User: How does this 63-residue minibinder sit on its target, a DUF934 domain-containing protein from Gammaproteobacteria?

Starting design: MSEKDKEWKRKQLERQLKLLAYLIEFIKSDDFKDPKDDYPYSKEEQIKMDIDLFLEFVKNLLN

Target: MPDQATNARPFIFQGRPAEDRWTLIREPEAALPDGPAIVPLALWREQAGNQQRAPLLGSDTELTPELAAELADAPLIAIDFPKFTDGRGYSMARLLRERFGYAGEIRAVGDVLVDQVFFLTRCGFDALSLREDQWLEDALQALNAFSRAYQPAVDEPEPLFRHRLREAVREAEASMA

A model of the two together, with the target as the first chain:
Amino acid sequence: MPDQATNARPFIFQGRPAEDRWTLIREPEAALPDGPAIVPLALWREQAGNQQRAPLLGSDTELTPELAAELADAPLIAIDFPKFTDGRGYSMARLLRERFGYAGEIRAVGDVLVDQVFFLTRCGFDALSLREDQWLEDALQALNAFSRAYQPAVDEPEPLFRHRLREAVREAEASMA
Amino acid sequence: MSEKDKEWKRKQLERQLKLLAYLIEFIKSDDFKDPKDDYPYSKEEQIKMDIDLFLEFVKNLLN
């Protein structure tokens, strides 16, 4: 089915509507476009150094230190949500940000609903490729209403995980005064 | 705050609570395995993290 470029999914980057320049390729044997493509992890590993390719992690991926080191130079990391009820992607994003320090784009793809927007942003996702039947306006309204990191950061474009780090530093500094 | 805004917020709270319930049930299920020793949060730790996120959502929604 054509989630590869025939239908535009609602796409949000760092709390704002954005154009998705990446083609999602789920099948390892599919023809690859000339331009940027997100490809299965195994295929991405075969194309080391190609900045027009980015890895797709399945929800069952075991994120080891070795894998995290391989991912460090990826231009983005896409994490698949096979069902919106599958919470493993949140844990992967948290580990990438908090333990492994990955600073690039982390992207949610697959069964991604407006209902998940708050949890996604708080776990370190800064790119959301919403399921085709989701309304971009609903997602933006949700971000405006309850994702304070993105509301302040629309004027100050800083990812949520860095906000948490700054708050921790501020609290430590206050405790030393 | 208008009645329309209150109704929208009630709906968002209900949806978010349902999402939390789904995530907790997934963590308890056989499909979620405790991660390997070096990294992963235990089931208990992940449940606590999801509950803390939900409580932060509630705080933000009501402000």

Expert: Its first helix lies along target F84, Y90 and D115, its second against target F118, R122 and F146, and the connecting loop reaches target E62 through P65. All structures and outcomes here are computed, not measured.

User: Binder L23 touches target Y90 and F119, and Y39 touches target L63, P65 and R99. After L23Y and Y39G, is predicted binding up, down or flat?

Expert: Far down, with no reliable pose. Glycine may sacrifice loop packing, or tyrosine may crowd position 23.

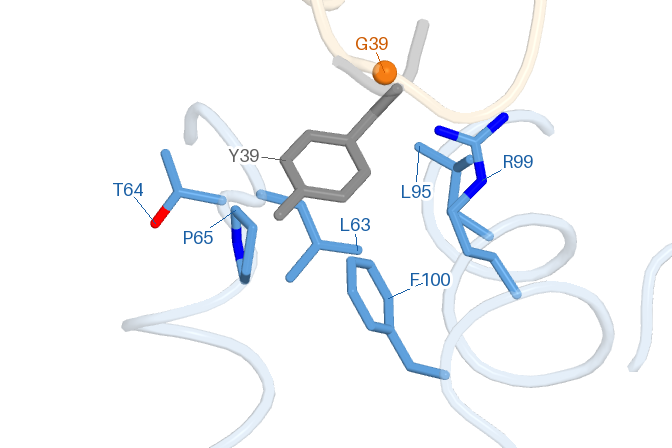
Y39G overlaid near target L63, P65 and R99, with the old side chain gray, the new orange and target residues blue. Only one of the repeated predictions is pictured each time, with dashes for its possible hydrogen bonds; the text goes by what most predictions agree on, which may be fewer bonds.

User: Q46 hydrogen-bonds to target S91; F57 contacts target F118 and F146. Is Q46L with F57I a predicted improvement?

Expert: No, a step backward. The pose is uncertain, but leucine cannot make that hydrogen bond, and isoleucine may cover the target's rings poorly.

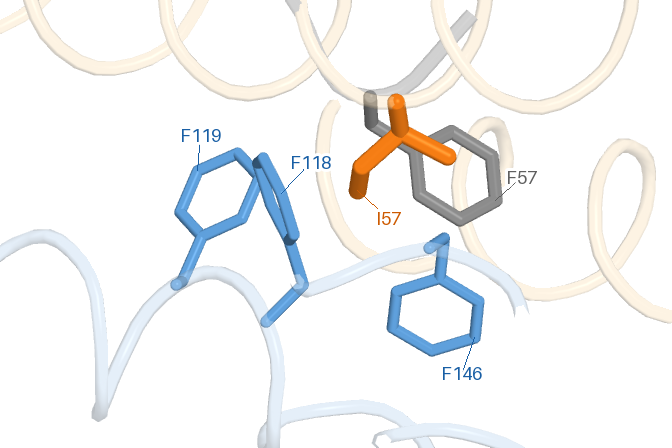
F57I overlaid near target F118, F119 and F146.

User: L20 has no stable contact, F32 meets target R88, and L53 meets target F119 and R122. Do L20V, F32M and L53K tighten predicted binding?

Expert: No, they loosen it greatly, leaving no dependable pose. Lysine plausibly suffers beside a hydrophobic ring and a positive arginine.

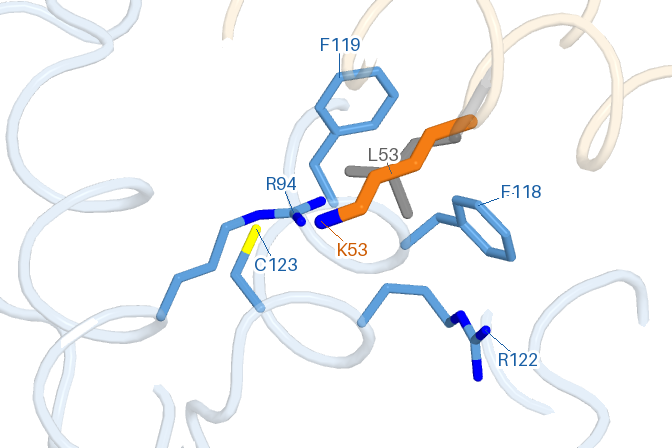
L53K overlaid near target F119 and R122.

User: F26 rests on target D86 and R88. Where does predicted binding go with F26E, plus Y39W and L53W at the contacts already described?

Expert: Far down, without a convincing pose. Target D86 may repel glutamate, and the tryptophans may be too bulky.

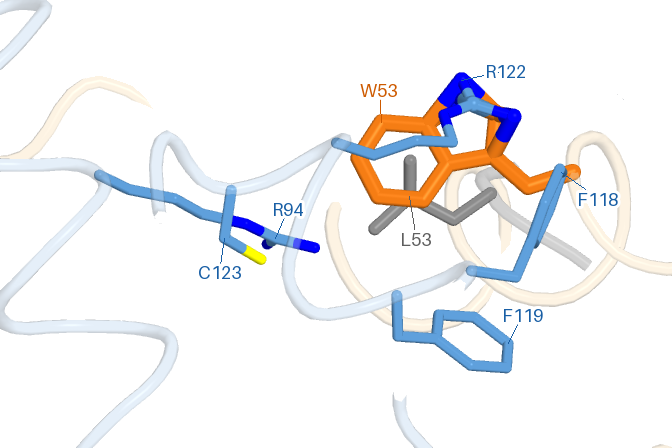
L53W near target F119, R122 and C123.

User: Y41 grazes target R94, L95 and E98, and F54 grazes target F119. Are Y41Q and F54Y predicted to help?

Expert: No, they hurt. Y54 packs against target F118 and F119, but Q41 disengages and the binder shifts, losing first-helix contacts that perhaps mattered more.

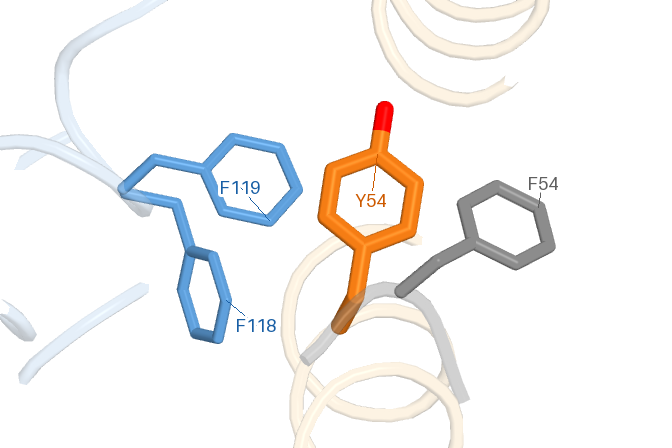
F54Y near target F118 and F119.

User: P40 lacks a steady partner, M49 touches target R94, and E56 touches target F118 and salt-bridges R122. Is modelled binding tighter with P40N, M49F and E56D?

Expert: Yes, much tighter, making this the incumbent, the design later rounds build on. In a shifted pose, N40 hydrogen-bonds to target L63's backbone, F49 nestles among target Y90, S91, R94 and C123, and D56 keeps the bridge. Loop anchoring and fuller packing could both contribute.

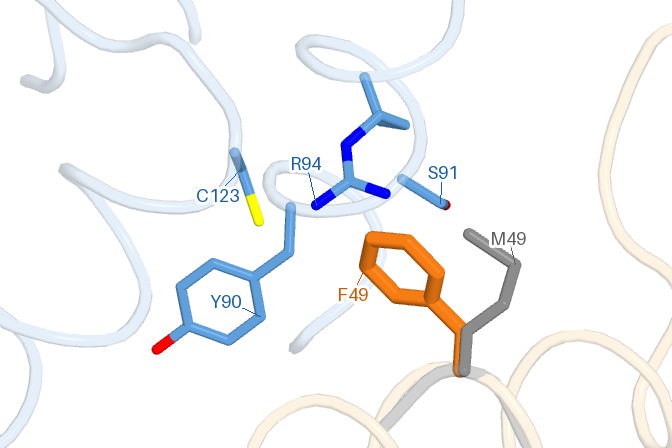
M49F near target Y90, S91, R94 and C123.

User: F49 occupies that pocket, Y41 now touches target S91 and L95, and L55 has no regular partner. Predicted binding after Y41L, F49A and L55F?

Expert: Sharply down, with no trustworthy pose. Alanine probably leaves the pocket unfilled, though the other substitutions may contribute.

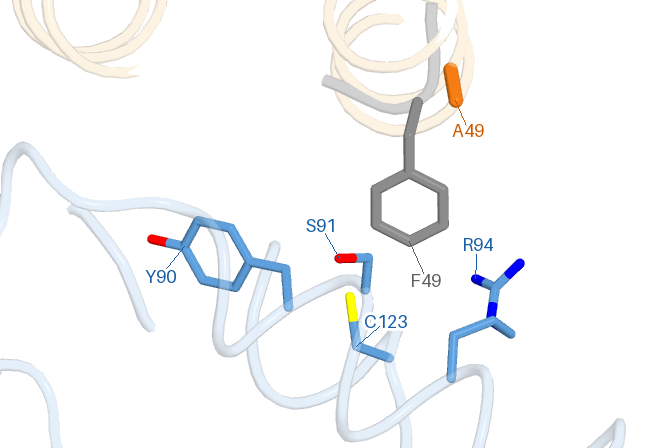
F49A overlaid near target Y90, R94 and C123.

User: Q12 makes no lasting contact; D31 brushes target R88. Is Q12L with D31E predicted to beat the incumbent?

Expert: Yes, and both carry forward. L12 reaches target F146, while E31 salt-bridges target K83. Added hydrophobic contact and glutamate's longer reach may each help.

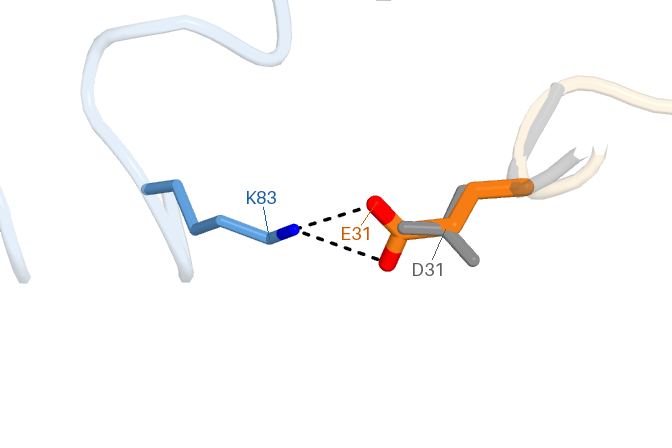
D31E near target K83.

User: Y39 touches target P65 and R99, F54 skims target F119, and F57 meets target F118 and F146. Should Y39I, F54V and F57M give tighter predicted binding?

Expert: No, much weaker. All three keep those partners, but the binder shifts and L23 and F26 lose target T85. The aromatic rings may have supported the earlier fit.

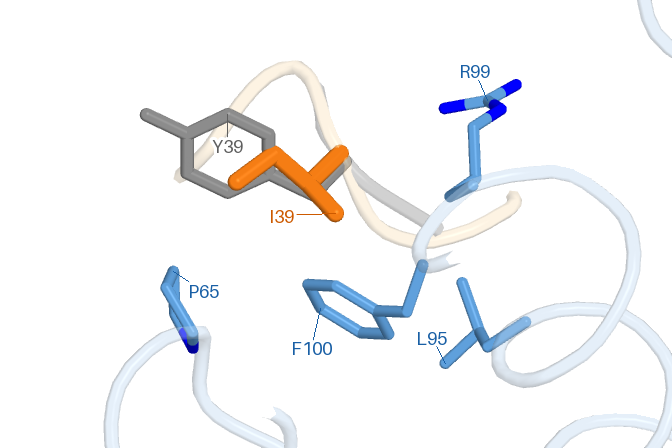
Y39I near target P65, R99 and F100.

User: E31 pairs with target K83, and L55 now touches target R164 and L165. With E31M and L55G, which way does predicted binding move?

Expert: Far down. Both positions lose contact and the pose moves. Methionine cannot form a salt bridge, and glycine probably destabilizes the helix.

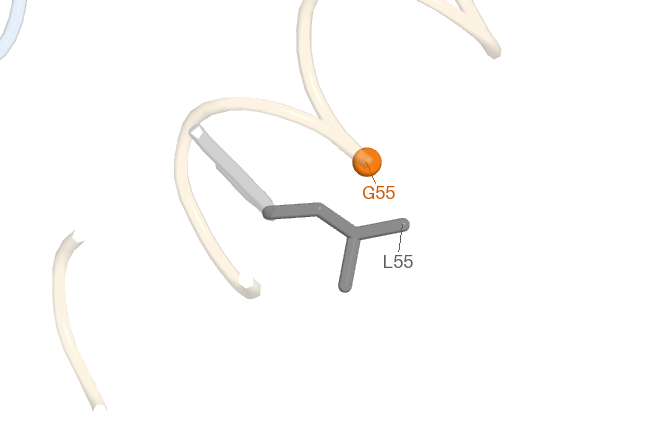
L55G, with no target residue close enough to draw.

User: L13 touches target M176; D56 touches target F118 and salt-bridges R122. Are L13V and D56I an expected improvement?

Expert: No, a setback. The binder shifts, V13 disengages and I56 only grazes its partners. Losing the salt bridges to target R122 and K83 is a likely cost.

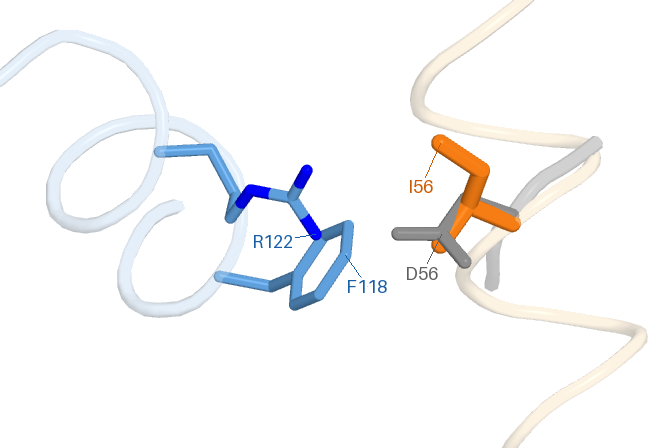
D56I near target F118 and R122.

User: W8 lies on target Q141 and A145, and I51 on target F161. Is W8R with I51V predicted to bind more tightly?

Expert: No, far less tightly, and the pose is unresolved. Arginine may poorly replace a broad ring, while valine offers less packing surface.

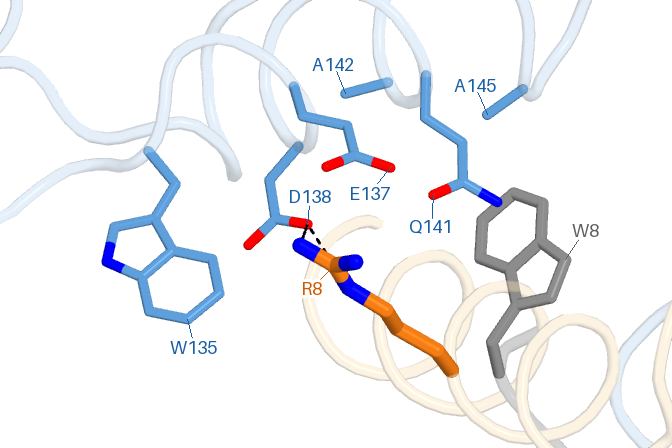
W8R near target Q141, A142 and A145.

User: D38 brushes target R99, and F49 fills its pocket. After D38E and F49M, is computed binding up, down or flat?

Expert: About flat, so the incumbent stays. E38 has no stable contact; M49 keeps target Y90, S91 and R94 but loses C123. Methionine seems adequate, which cautions against crediting F49 alone for the earlier gain.

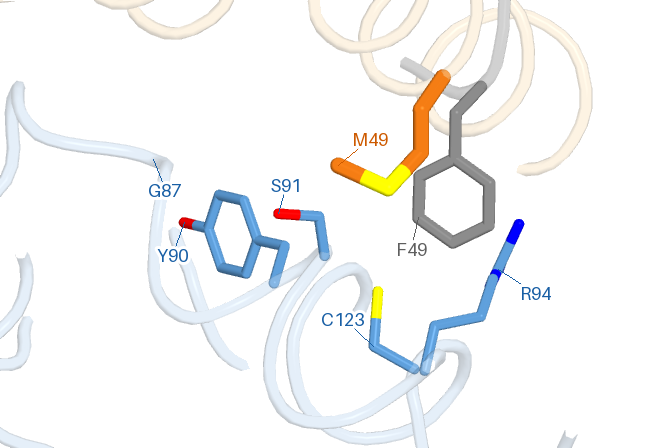
F49M near target Y90, R94 and C123.

User: R10 grazes target M176, and L19 contacts target F84, D115, Q116 and F119. Do predictions favor R10I and L19Y, with F49I in the pocket?

Expert: No, that is a step back. Y19 gains hydrogen bonds to target Y90 and F84's backbone, but I10 disengages and I49 loses target Y90 and C123. Poorer pocket filling may outweigh the new bonds.

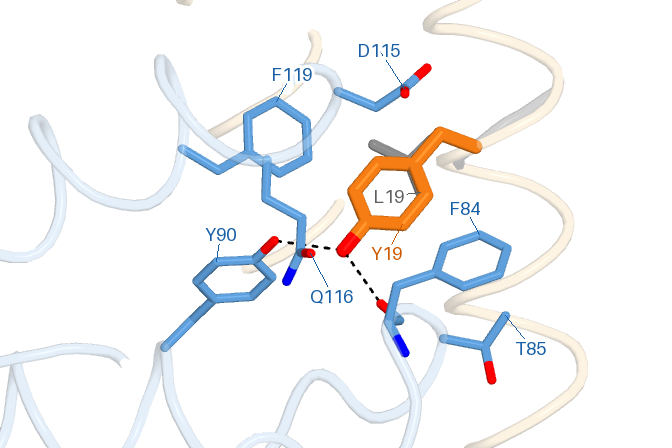
L19Y near target F84, Y90 and Q116.

User: L23 contacts target T85, Y90 and F119, and N40 bonds to target L63's backbone. Do L23M and N40Y, with F49M again, tighten modelled binding?

Expert: No, they weaken it greatly. M23 keeps its partners, M49 again loses target C123, and Y40 bonds to target S59's backbone instead. Since F49M appeared tolerable, suspicion falls on the other two.

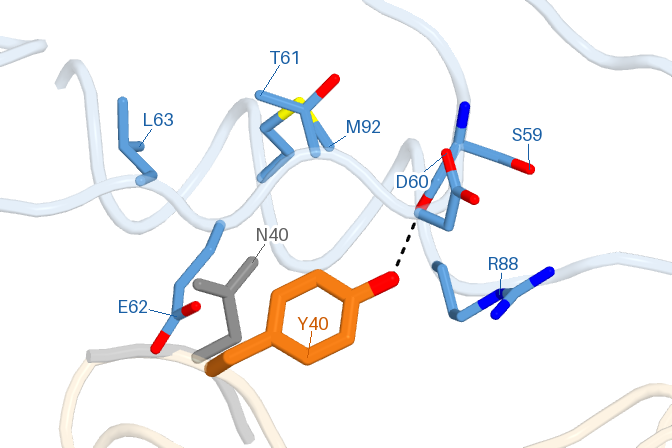
N40Y near target S59, E62 and L63.

User: L53 sits against target Y90, F119 and C123, and L61 against target F146. Predicted binding after L53I and L61I?

Expert: Steeply down. The pose shifts, I53 meets target F118, F119 and R122, and I61 loses contact. Isoleucine branches nearer the backbone, which may suit these helical sites poorly.

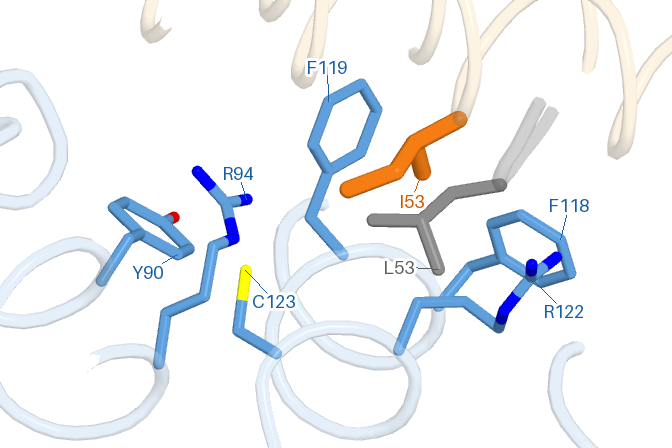
L53I near target Y90, F119 and R122.

User: W8 still touches target Q141 and A145, and D38 skims target R99. Is W8Y with D38G a predicted improvement?

Expert: Yes, and it becomes the incumbent. Y8 keeps both contacts and hydrogen-bonds to target A142's backbone. The backbones of binder D37, G38 and Y39 now bond to target E62, perhaps because glycine lets the loop bend. Either substitution could be responsible.

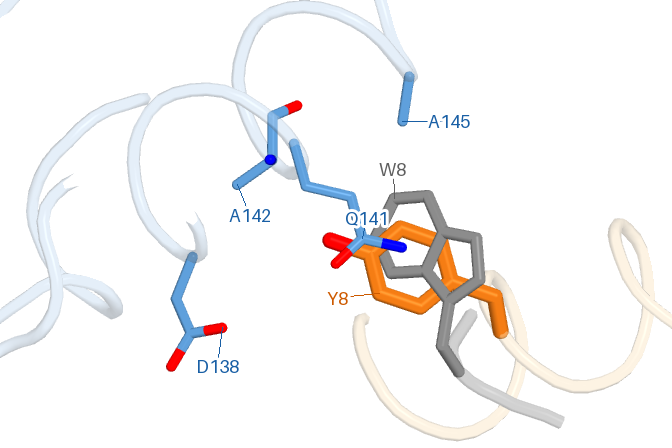
W8Y near target Q141, A142 and A145.

User: D37 bonds to target E62 despite their like charges, and N40 to the backbones of target T61 and L63. Is predicted binding tighter with D37S and N40Y?

Expert: No, weaker. S37 only brushes the target, Y40 moves onto target M92, and G38 and Y39 lose their bonds to target E62. Breaking that network probably outweighs any relief from repulsion.

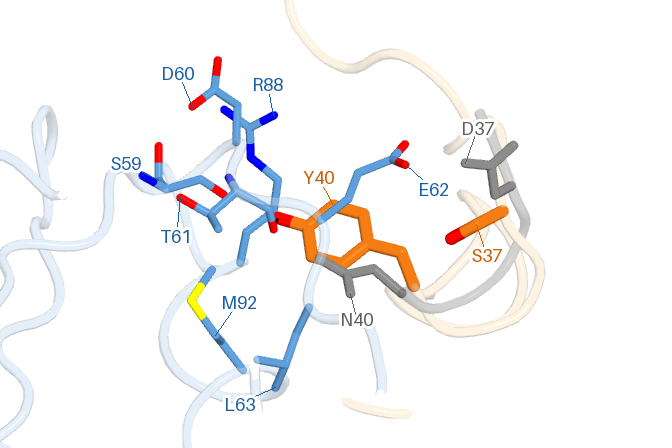
N40Y and D37S near target T61, E62, L63 and M92.

User: Which design is best overall, and what does this target want?

Expert: The best carries W8Y, Q12L, D31E, D38G, P40N, M49F and E56D, and is predicted to bind far better than the start, with a confidently modelled interface.

Its sequence: MSEKDKEYKRKLLERQLKLLAYLIEFIKSDEFKDPKDGYNYSKEEQIKFDIDLFLDFVKNLLN

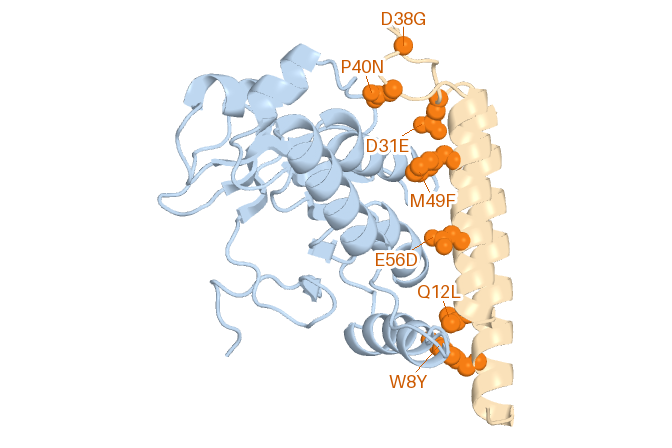
The final complex, target pale blue and binder pale orange, with changed side chains as orange spheres.

The predictions favor a hydrophobic face, with binder L19, L23, L53, F57 and L61 covering target Y90, F118, F119 and F146. Binder position 49 suits phenylalanine or methionine, and position 8 an aromatic ring. Acids at binder 31 and 56 pair with target K83 and R122, while binder Q46 hydrogen-bonds to target S91. In the loop, G38, Y39 and N40 support hydrogen bonds to target T61 through L63.

Disfavored variants put lysine, tryptophan or isoleucine at binder 53, alanine or isoleucine at 49, tyrosine at 40 or glycine within a helix, or removed a salt bridge. Every round combined substitutions, so these individual preferences remain inferences.